Scientist: The target is a DUF309 domain-containing protein from Bacteriovoracales, possibly just one domain of it.

Target sequence: MTSKYYYGQFTEEHLKLLKTGISLYNEEKFWECHEEVEDLWLADYGDDARYVYWVVIQVATSLYHYLDDNLNGAEGMIRKAKRKLEICEKKNVETELLYKYLSWEKFKKIIRKIPEKSKIEDYNELYSFKFKNPNHWDKL

The starting design is a 65-residue minibinder with three helices: MRRRRRARIRRRFERKLRRLLRRNPDAFLRLFAELTGDDPTGMSIDEILKQLVALFFELFYDPPR

Backbone model:
């Protein structure tokens, strides 16, 4: 089925491909999530919608560092993720699919609450966040 | 400990990039040009891979401060 969105927007196909990565994220397998979604990013060369994949990669890697007690790594990655969120907004990548299936409003809010200069406990809420269970996504 | 883990992660990025090169050489070269702004003409594959691995490490694992 052909997407109703423009090239460069986040579509049903992107969401379908992202399903495995989101499942890994929810299982707190952050390095595995990183590896899975990085492969999607590599395959989607030239597509602005891959900035969504980039956000997921960088947040998962930030939490990987968080669990490794590496604040500098966690902070650096979350700073990059914030910039990718801005790019998603500026380039009109975002579609209703992100809000409906990926809790995108809450996800962005939690990320943006983390201050530029942070402490490890500032990541506790992000660590607790889970995406909606991909096994319950309708029609995908 | 961290040096050995970093070396393993760099090797993983290299394996992914070599896979891309095998499957789609044009996409591999365009990725280099996109990320660096440089023309890969005249560069060896090893030179290109070394730069891409360093960029992937910074972009997807552990950025400089």
């Amino acid at each position: 089925m052909t997407s109703k969105y423009y090239y460069g927007q986040f579509t049903e196909e992107h969401l379908k491909l992202l399903k495995t990565g989101i499942s890994l994220y929810n299982e707190e397998k952050f390095w595995e999530c990183h590896e899975e979604v990085e492969d999607l990013w590599l395959a989607d060369y030239g597509d602005d919608a891959r900035y969504v994949y980039w956000v997921v990669i960088q947040v998962a890697t930030s939490l990987y560092h968080y669990l490794d007690d590496n604040l500098n790594g966690a902070e650096g990655m979350i700073r990059k993720a914030k910039r990718k969120l801005e790019i998603c907004e500026k380039k009109n990548v975002e579609t209703e699919l992100l809000y409906k299936y990926l809790s995108w409003e809450k996800f962005k809010k939690i990320i943006r609450k983390i201050p530029e200069k942070s402490k490890i406990e500032d990541y506790n809420e992000l660590y607790s966040f889970k995406f909606k269970n991909p096994n319950h996504w309708d029609k995908l | 400990m961290r040096r050995r883990r970093r070396a393993r992660i760099r090797r993983r990025f290299e394996r992914k990039l070599r896979r891309l090169l095998r499957r789609n050489p044009d996409a591999f070269l365009r990725l280099f040009a996109e990320l660096t702004g440089d023309d890969p003409t005249g560069m060896s594959i090893d030179e290109i891979l070394k730069q891409l691995v360093a960029l992937f490490f910074e972009l997807f694992y552990d950025p400089p401060r």

Where does it sit?

Colleague: On a mostly helical surface, where the target's aromatic W31, W41, Y45, W54 and Y64 lie among acidic E35, E38, D39 and D68 and basic R50, K80 and K84. All the structures and outcomes here are computed predictions, plausible but unverified by measurement.

Scientist: Tell me if R30G+Y61A compromises the starting design's binding.

Colleague: Yes, predicted binding is compromised, and no reliable pose emerges. The binder's R30, in helix 2, lay against the target's Y45 and hydrogen-bonded to it through the backbone. Its Y61, in helix 3, nestled against the target's W31, Y64 and H65. Both side chains are cut away, so either loss could be responsible.

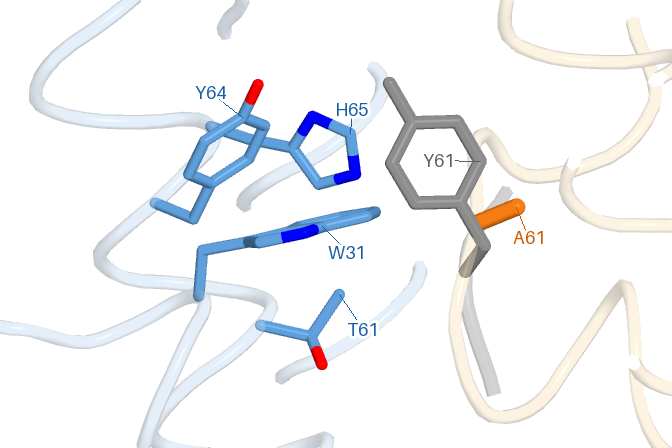
Y61A near the target's W31, Y64 and H65, with the old side chain gray, the new one orange and target residues blue. Each close-up shows one of several predicted models, with close polar atoms joined by dashes; the discussion ignores those that don't recur across predictions.

Scientist: Classify the effect of R65N on binding as increased, decreased or unchanged.

Colleague: Essentially unchanged, by prediction. The binder's last residue, R65, rests on the target's N72, while asparagine finds no lasting partner. That contact seems to matter little, and the starting design remains the working design.

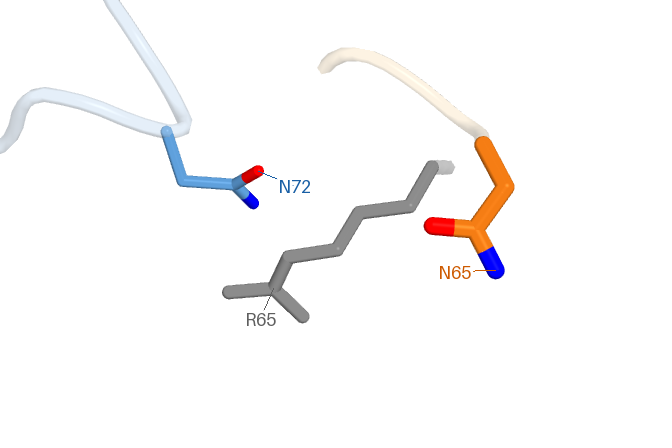
R65N beside the target's N72.

Scientist: How would binding shift if the binder took on Y61M?

Colleague: It would likely weaken, and the model cannot place this candidate with confidence. Methionine is hydrophobic but flexible, and probably cannot replace a flat ring against the target's W31, Y64 and H65. We keep Y61.

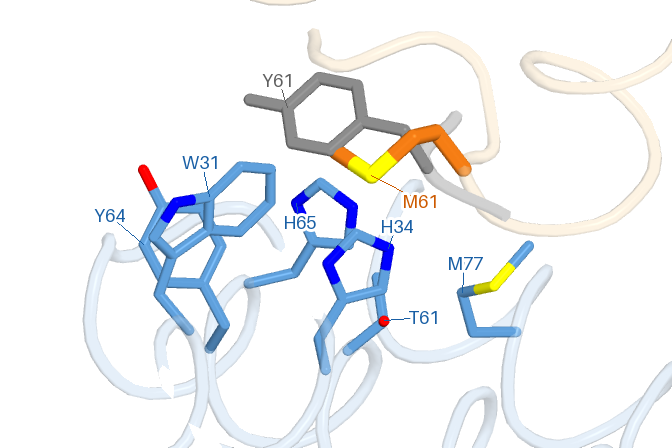
Y61M among the target's W31, Y64 and H65.

Scientist: Could F13Y+L20F weaken the interaction?

Colleague: Unlikely; it should strengthen it, and this becomes the working design. Both changes are in helix 1. Y13 keeps phenylalanine's packing on the target's H34 and E38 and adds a hydrogen bond to H34. F20 settles onto the target's L42, which leucine only grazed. Either could supply the gain, which comes despite the binder's K16 losing its salt bridge to the target's E35, and its L59 slipping off W54.

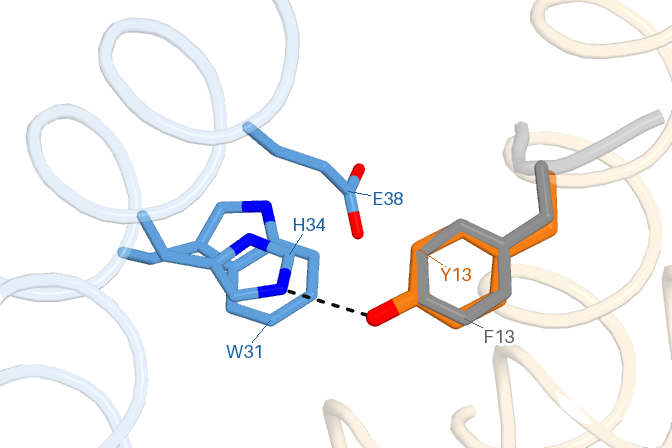
F13Y with the target's W31, H34 and E38.

Scientist: Is I9L+F60K harmful or helpful?

Colleague: Very harmful, the predictions suggest, with no dependable pose. The binder's I9, in helix 1, touched the target's W31, and its F60, in helix 3, sat against W41, W54 and I57. A charged lysine in that hydrophobic patch is the likelier culprit, though the changes are not separated.

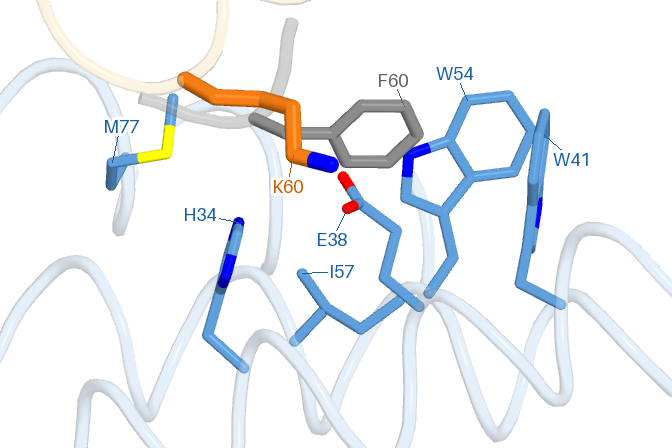
F60K laid onto the earlier pose, near the target's W41, W54 and I57.

Scientist: Does E34P give better affinity than the working design has?

Colleague: No, poorer predicted affinity. The binder's E34, in helix 2, formed a salt bridge with the target's R50, and proline makes no stable contact. Losing the charge pair may explain this, and proline may also distort the helix.

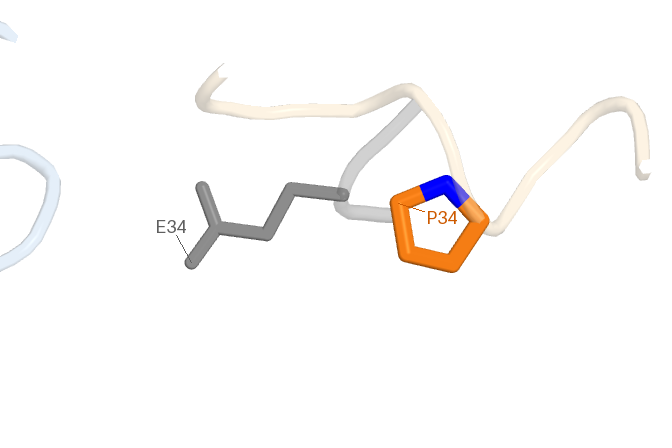
E34P, with the old binder laid onto the new pose and no target residue close enough to draw.

Scientist: Tell me if Y61A+P63S compromises binding.

Colleague: Yes, severely, according to the model, which finds no convincing pose. The binder again loses its ring against the target's W31, Y64 and H65. It also loses P63, a rigid tail residue that lay on the target's G76 and M77. The shares of the damage are unknown.

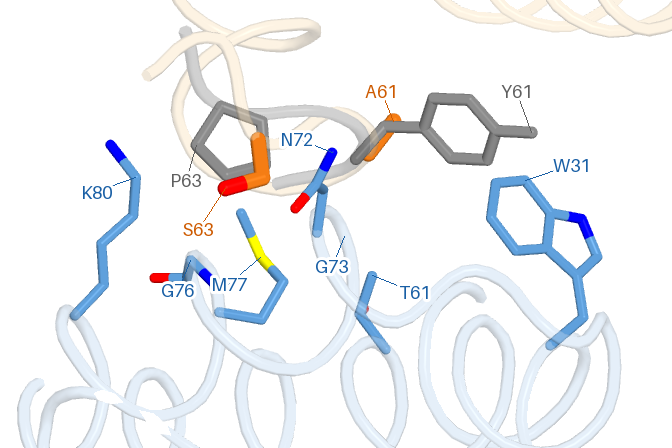
Y61A+P63S near the target's W31, G76 and M77.

Scientist: Would you classify binding with L59G as increased, decreased or unchanged?

Colleague: Decreased, as modelled. The binder's L59, in helix 3, held the target's Q58 through a backbone hydrogen bond, whereas glycine merely brushes M77 and K80. The neighbouring F60 also shifts, leaving the target's W41 for W31, H34 and T61. Glycine's flexibility may unsettle this stretch of helix.

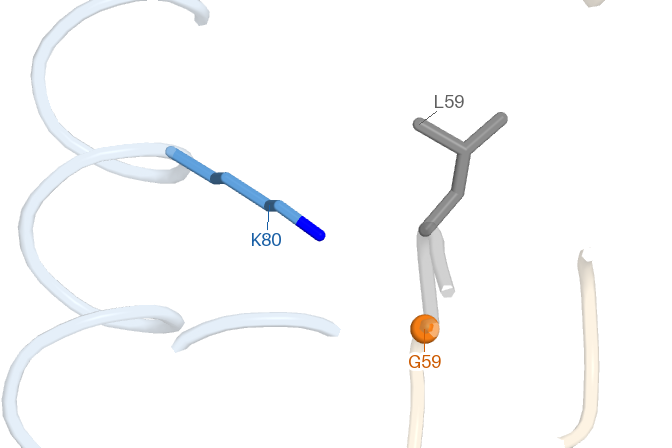
L59G near the target's K80.

Scientist: How would binding shift with L59E?

Colleague: It would probably strengthen greatly, and this is the new working design. Glutamate keeps the backbone bond to the target's Q58, lies against W54, hydrogen-bonds to W54 and Q58, and forms salt bridges with K80 and K84. An acid seems well matched to this spot, where leucine could offer the lysines and polar groups nothing. The binder's L35 also comes to rest on the target's W41 and W54.

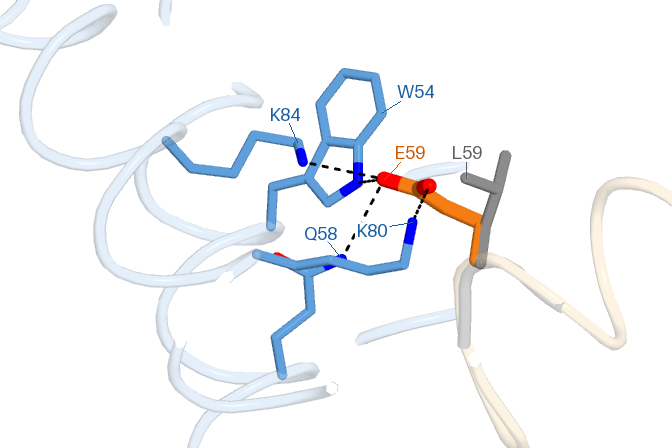
L59E with the target's W54, Q58, K80 and K84.

Scientist: Could L31E+E34D weaken the interaction?

Colleague: Yes, it likely weakens it. The binder's L31, in helix 2, covered the target's W41. E31 instead meets Y45, the backbone of G46, and R50, taking over the salt bridge while the shorter D34 has no consistent partner. The pose shifts, and the binder's R5 and I9 lose the target's D68 and W31. The new polar contacts apparently don't repay those losses, so neither change is kept.

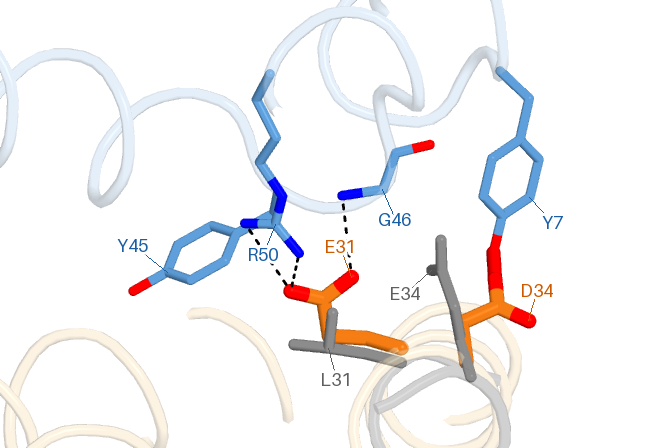
L31E+E34D near the target's Y45, G46 and R50, with the old binder laid onto the new pose.

Scientist: Is R5E harmful or helpful?

Colleague: Neither, going by the prediction. The binder's R5, early in helix 1, pairs with the target's D68, while glutamate hydrogen-bonds to Y64 instead. The exchange may roughly balance, or this edge may contribute little. R5 stays.

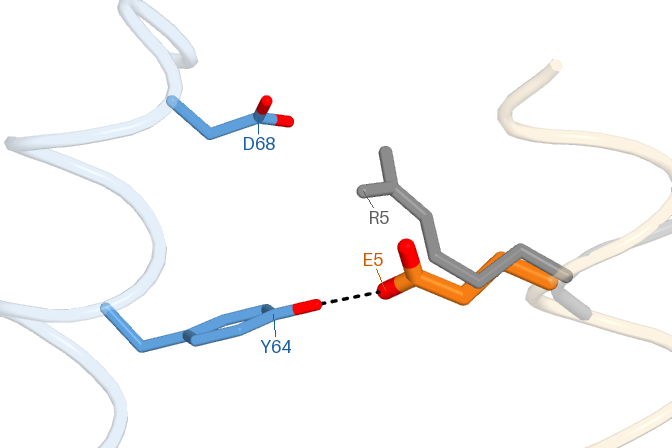
R5E with the target's Y64 and D68.

Scientist: Does F56Y give better affinity than the working design has?

Colleague: Yes, better computed affinity, so it joins the working design. The binder's F56, in helix 3, pressed on the target's W41 and L42. Tyrosine stays on W41, trades L42 for E38 and hydrogen-bonds to that glutamate, although the binder's Y13 gives up its own bond to E38. A ring with a hydroxyl plausibly suits this boundary between aromatic and acidic surface. Farther off, the binder's R2 gains a salt bridge with the target's D68.

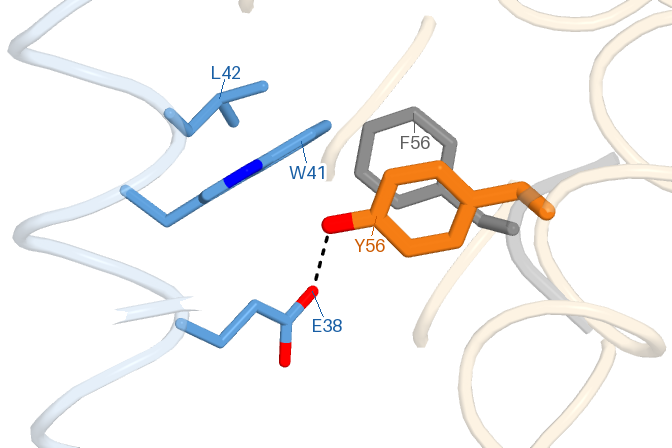
F56Y with the target's E38, W41 and L42.

Scientist: Tell me if E59W compromises binding.

Colleague: Yes, predicted binding is heavily compromised. Tryptophan still contacts the target's W54 and keeps the backbone bond to Q58, but the side-chain hydrogen bonds and the salt bridges to K80 and K84 vanish. The binder's E58 picks up K80, apparently without making up the loss. Bulk seems a poor substitute for charge here.

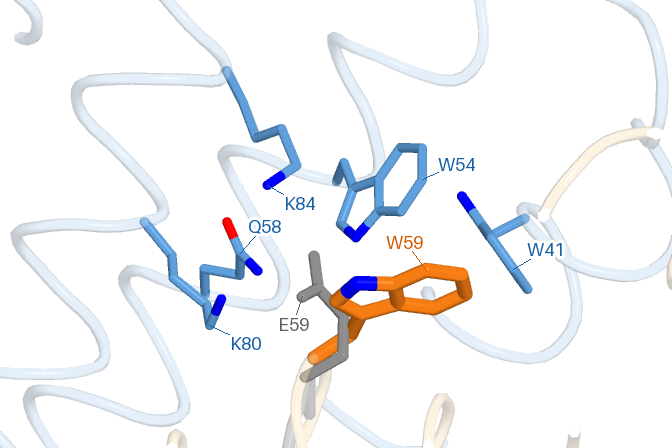
E59W with the target's W54, Q58, K80 and K84.

Scientist: Classify the effect of K16R+F60W as increased, decreased or unchanged binding.

Colleague: Sharply decreased, in the prediction. In helix 1, R16 keeps lysine's salt bridges to the target's E38 and D39 but stops packing on E38. W60 still meets the target's W41, W54 and I57 and adds Q58, but loses the backbone hydrogen bond to H34. The larger ring may crowd the site, though these modest differences don't clearly explain so large a drop, and neither change is isolated.

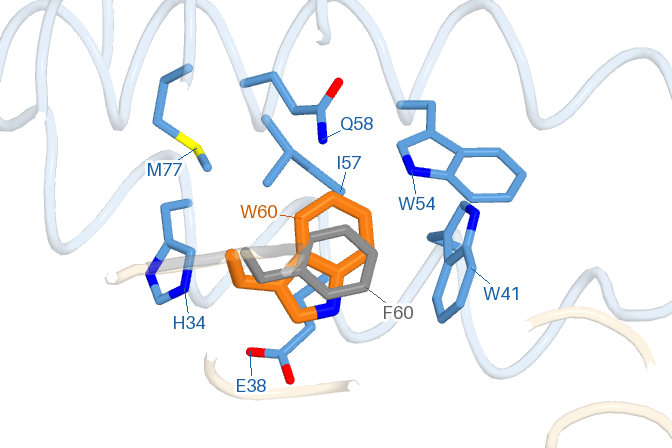
F60W among the target's H34, W41, W54, I57 and Q58.

Scientist: How would binding shift if the binder took on Y61I?

Colleague: It would likely weaken a great deal. Isoleucine keeps contact with the target's W31 and the backbone bond to H65, but no longer lies against Y64 and H65. The binder's R2 also lets go of the target's D68. Together with the methionine result, this suggests that position 61 needs the reach and flat face of a ring.

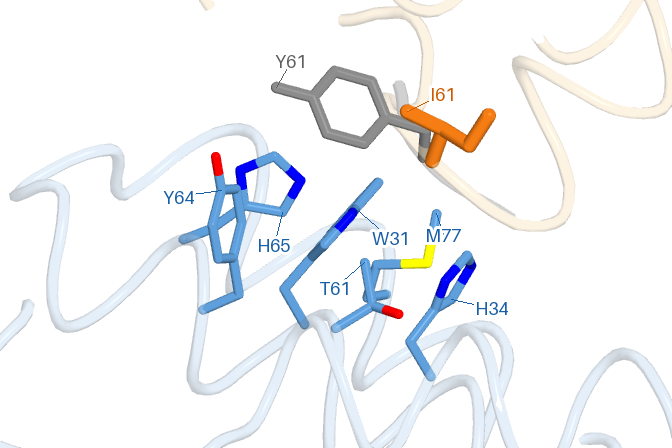
Y61I among the target's W31, Y64 and H65.

Scientist: Could K16Y weaken the interaction?

Colleague: Unlikely; it should stay similar, though the pose moves. Lysine's salt bridges with the target's E38 and D39 give way to tyrosine resting on W41, L42 and Y45, with hydrogen bonds to R50 and the backbone of D44. The binder's R2 and R5 leave the target's D68, and R5 pairs with the target's E35. One arrangement seems about as good as the other, and K16 stays.

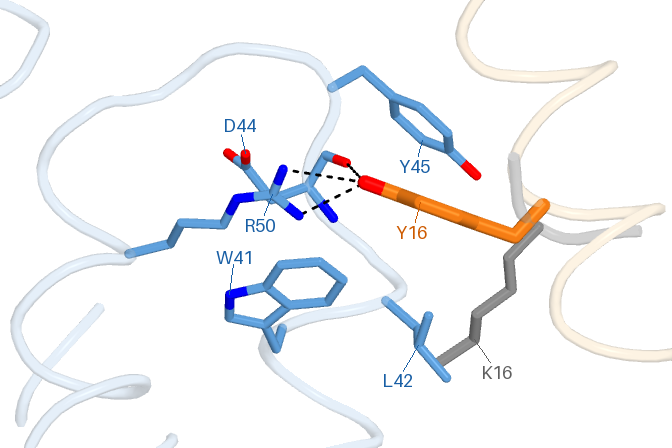
K16Y near the target's W41, L42, D44, Y45 and R50, with the old binder laid onto the new pose.

Scientist: Is L35E+E59S harmful or helpful?

Colleague: Strongly harmful, the model suggests. The binder's new E35, in helix 2, keeps leucine's contact with the target's W54 and adds a salt bridge to R50 and a hydrogen bond to Y51. S59 keeps the W54 packing and the backbone bond to Q58, but loses the side-chain hydrogen bonds and the charge pairs with K80 and K84. That echoes E59W and makes serine the likelier cause, though L35E may contribute.

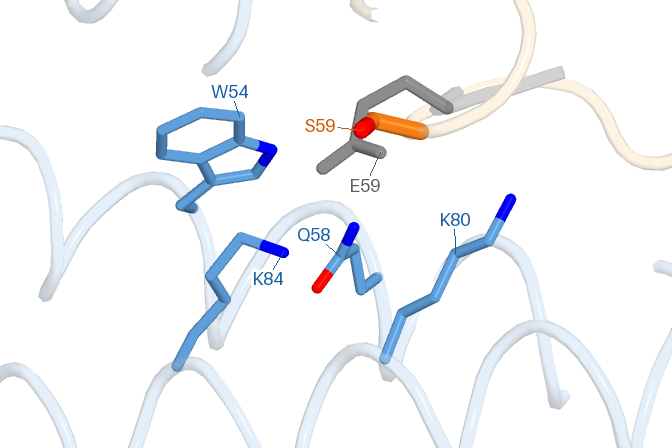
E59S with the target's W54, Q58, K80 and K84.

Scientist: Which design comes out best overall?

Colleague: The one carrying F13Y+L20F+F56Y+L59E. It has a confidently modelled interface and is predicted to bind far better than the start.

Final sequence: MRRRRRARIRRRYERKLRRFLRRNPDAFLRLFAELTGDDPTGMSIDEILKQLVALYFEEFYDPPR

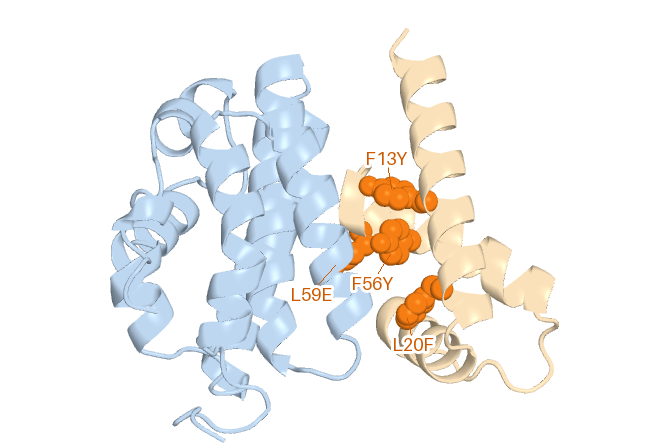
The final complex, with the target pale blue, the binder pale orange and the changed side chains as orange spheres.

Scientist: So what does this target want from a binder?

Colleague: The predictions favor an interface carried by helix 3: tyrosine at 56 between the target's E38 and W41, glutamate at 59 facing K80 and K84, and tyrosine at 61 against W31, Y64 and H65. Phenylalanine at 60 appears to suit W41, W54 and I57, though it is only ever changed alongside another residue.

In support, they favor Y13 with F20 in helix 1, against the target's H34 and L42, and L31 with E34 in helix 2, against its W41 and R50. Binder positions 5, 16 and 65 tolerate the single changes tried there. The predictions argue against replacing the ring at 61 with an aliphatic side chain, removing the acid at 59, or putting proline at 34, and more tentatively against lysine or tryptophan at 60.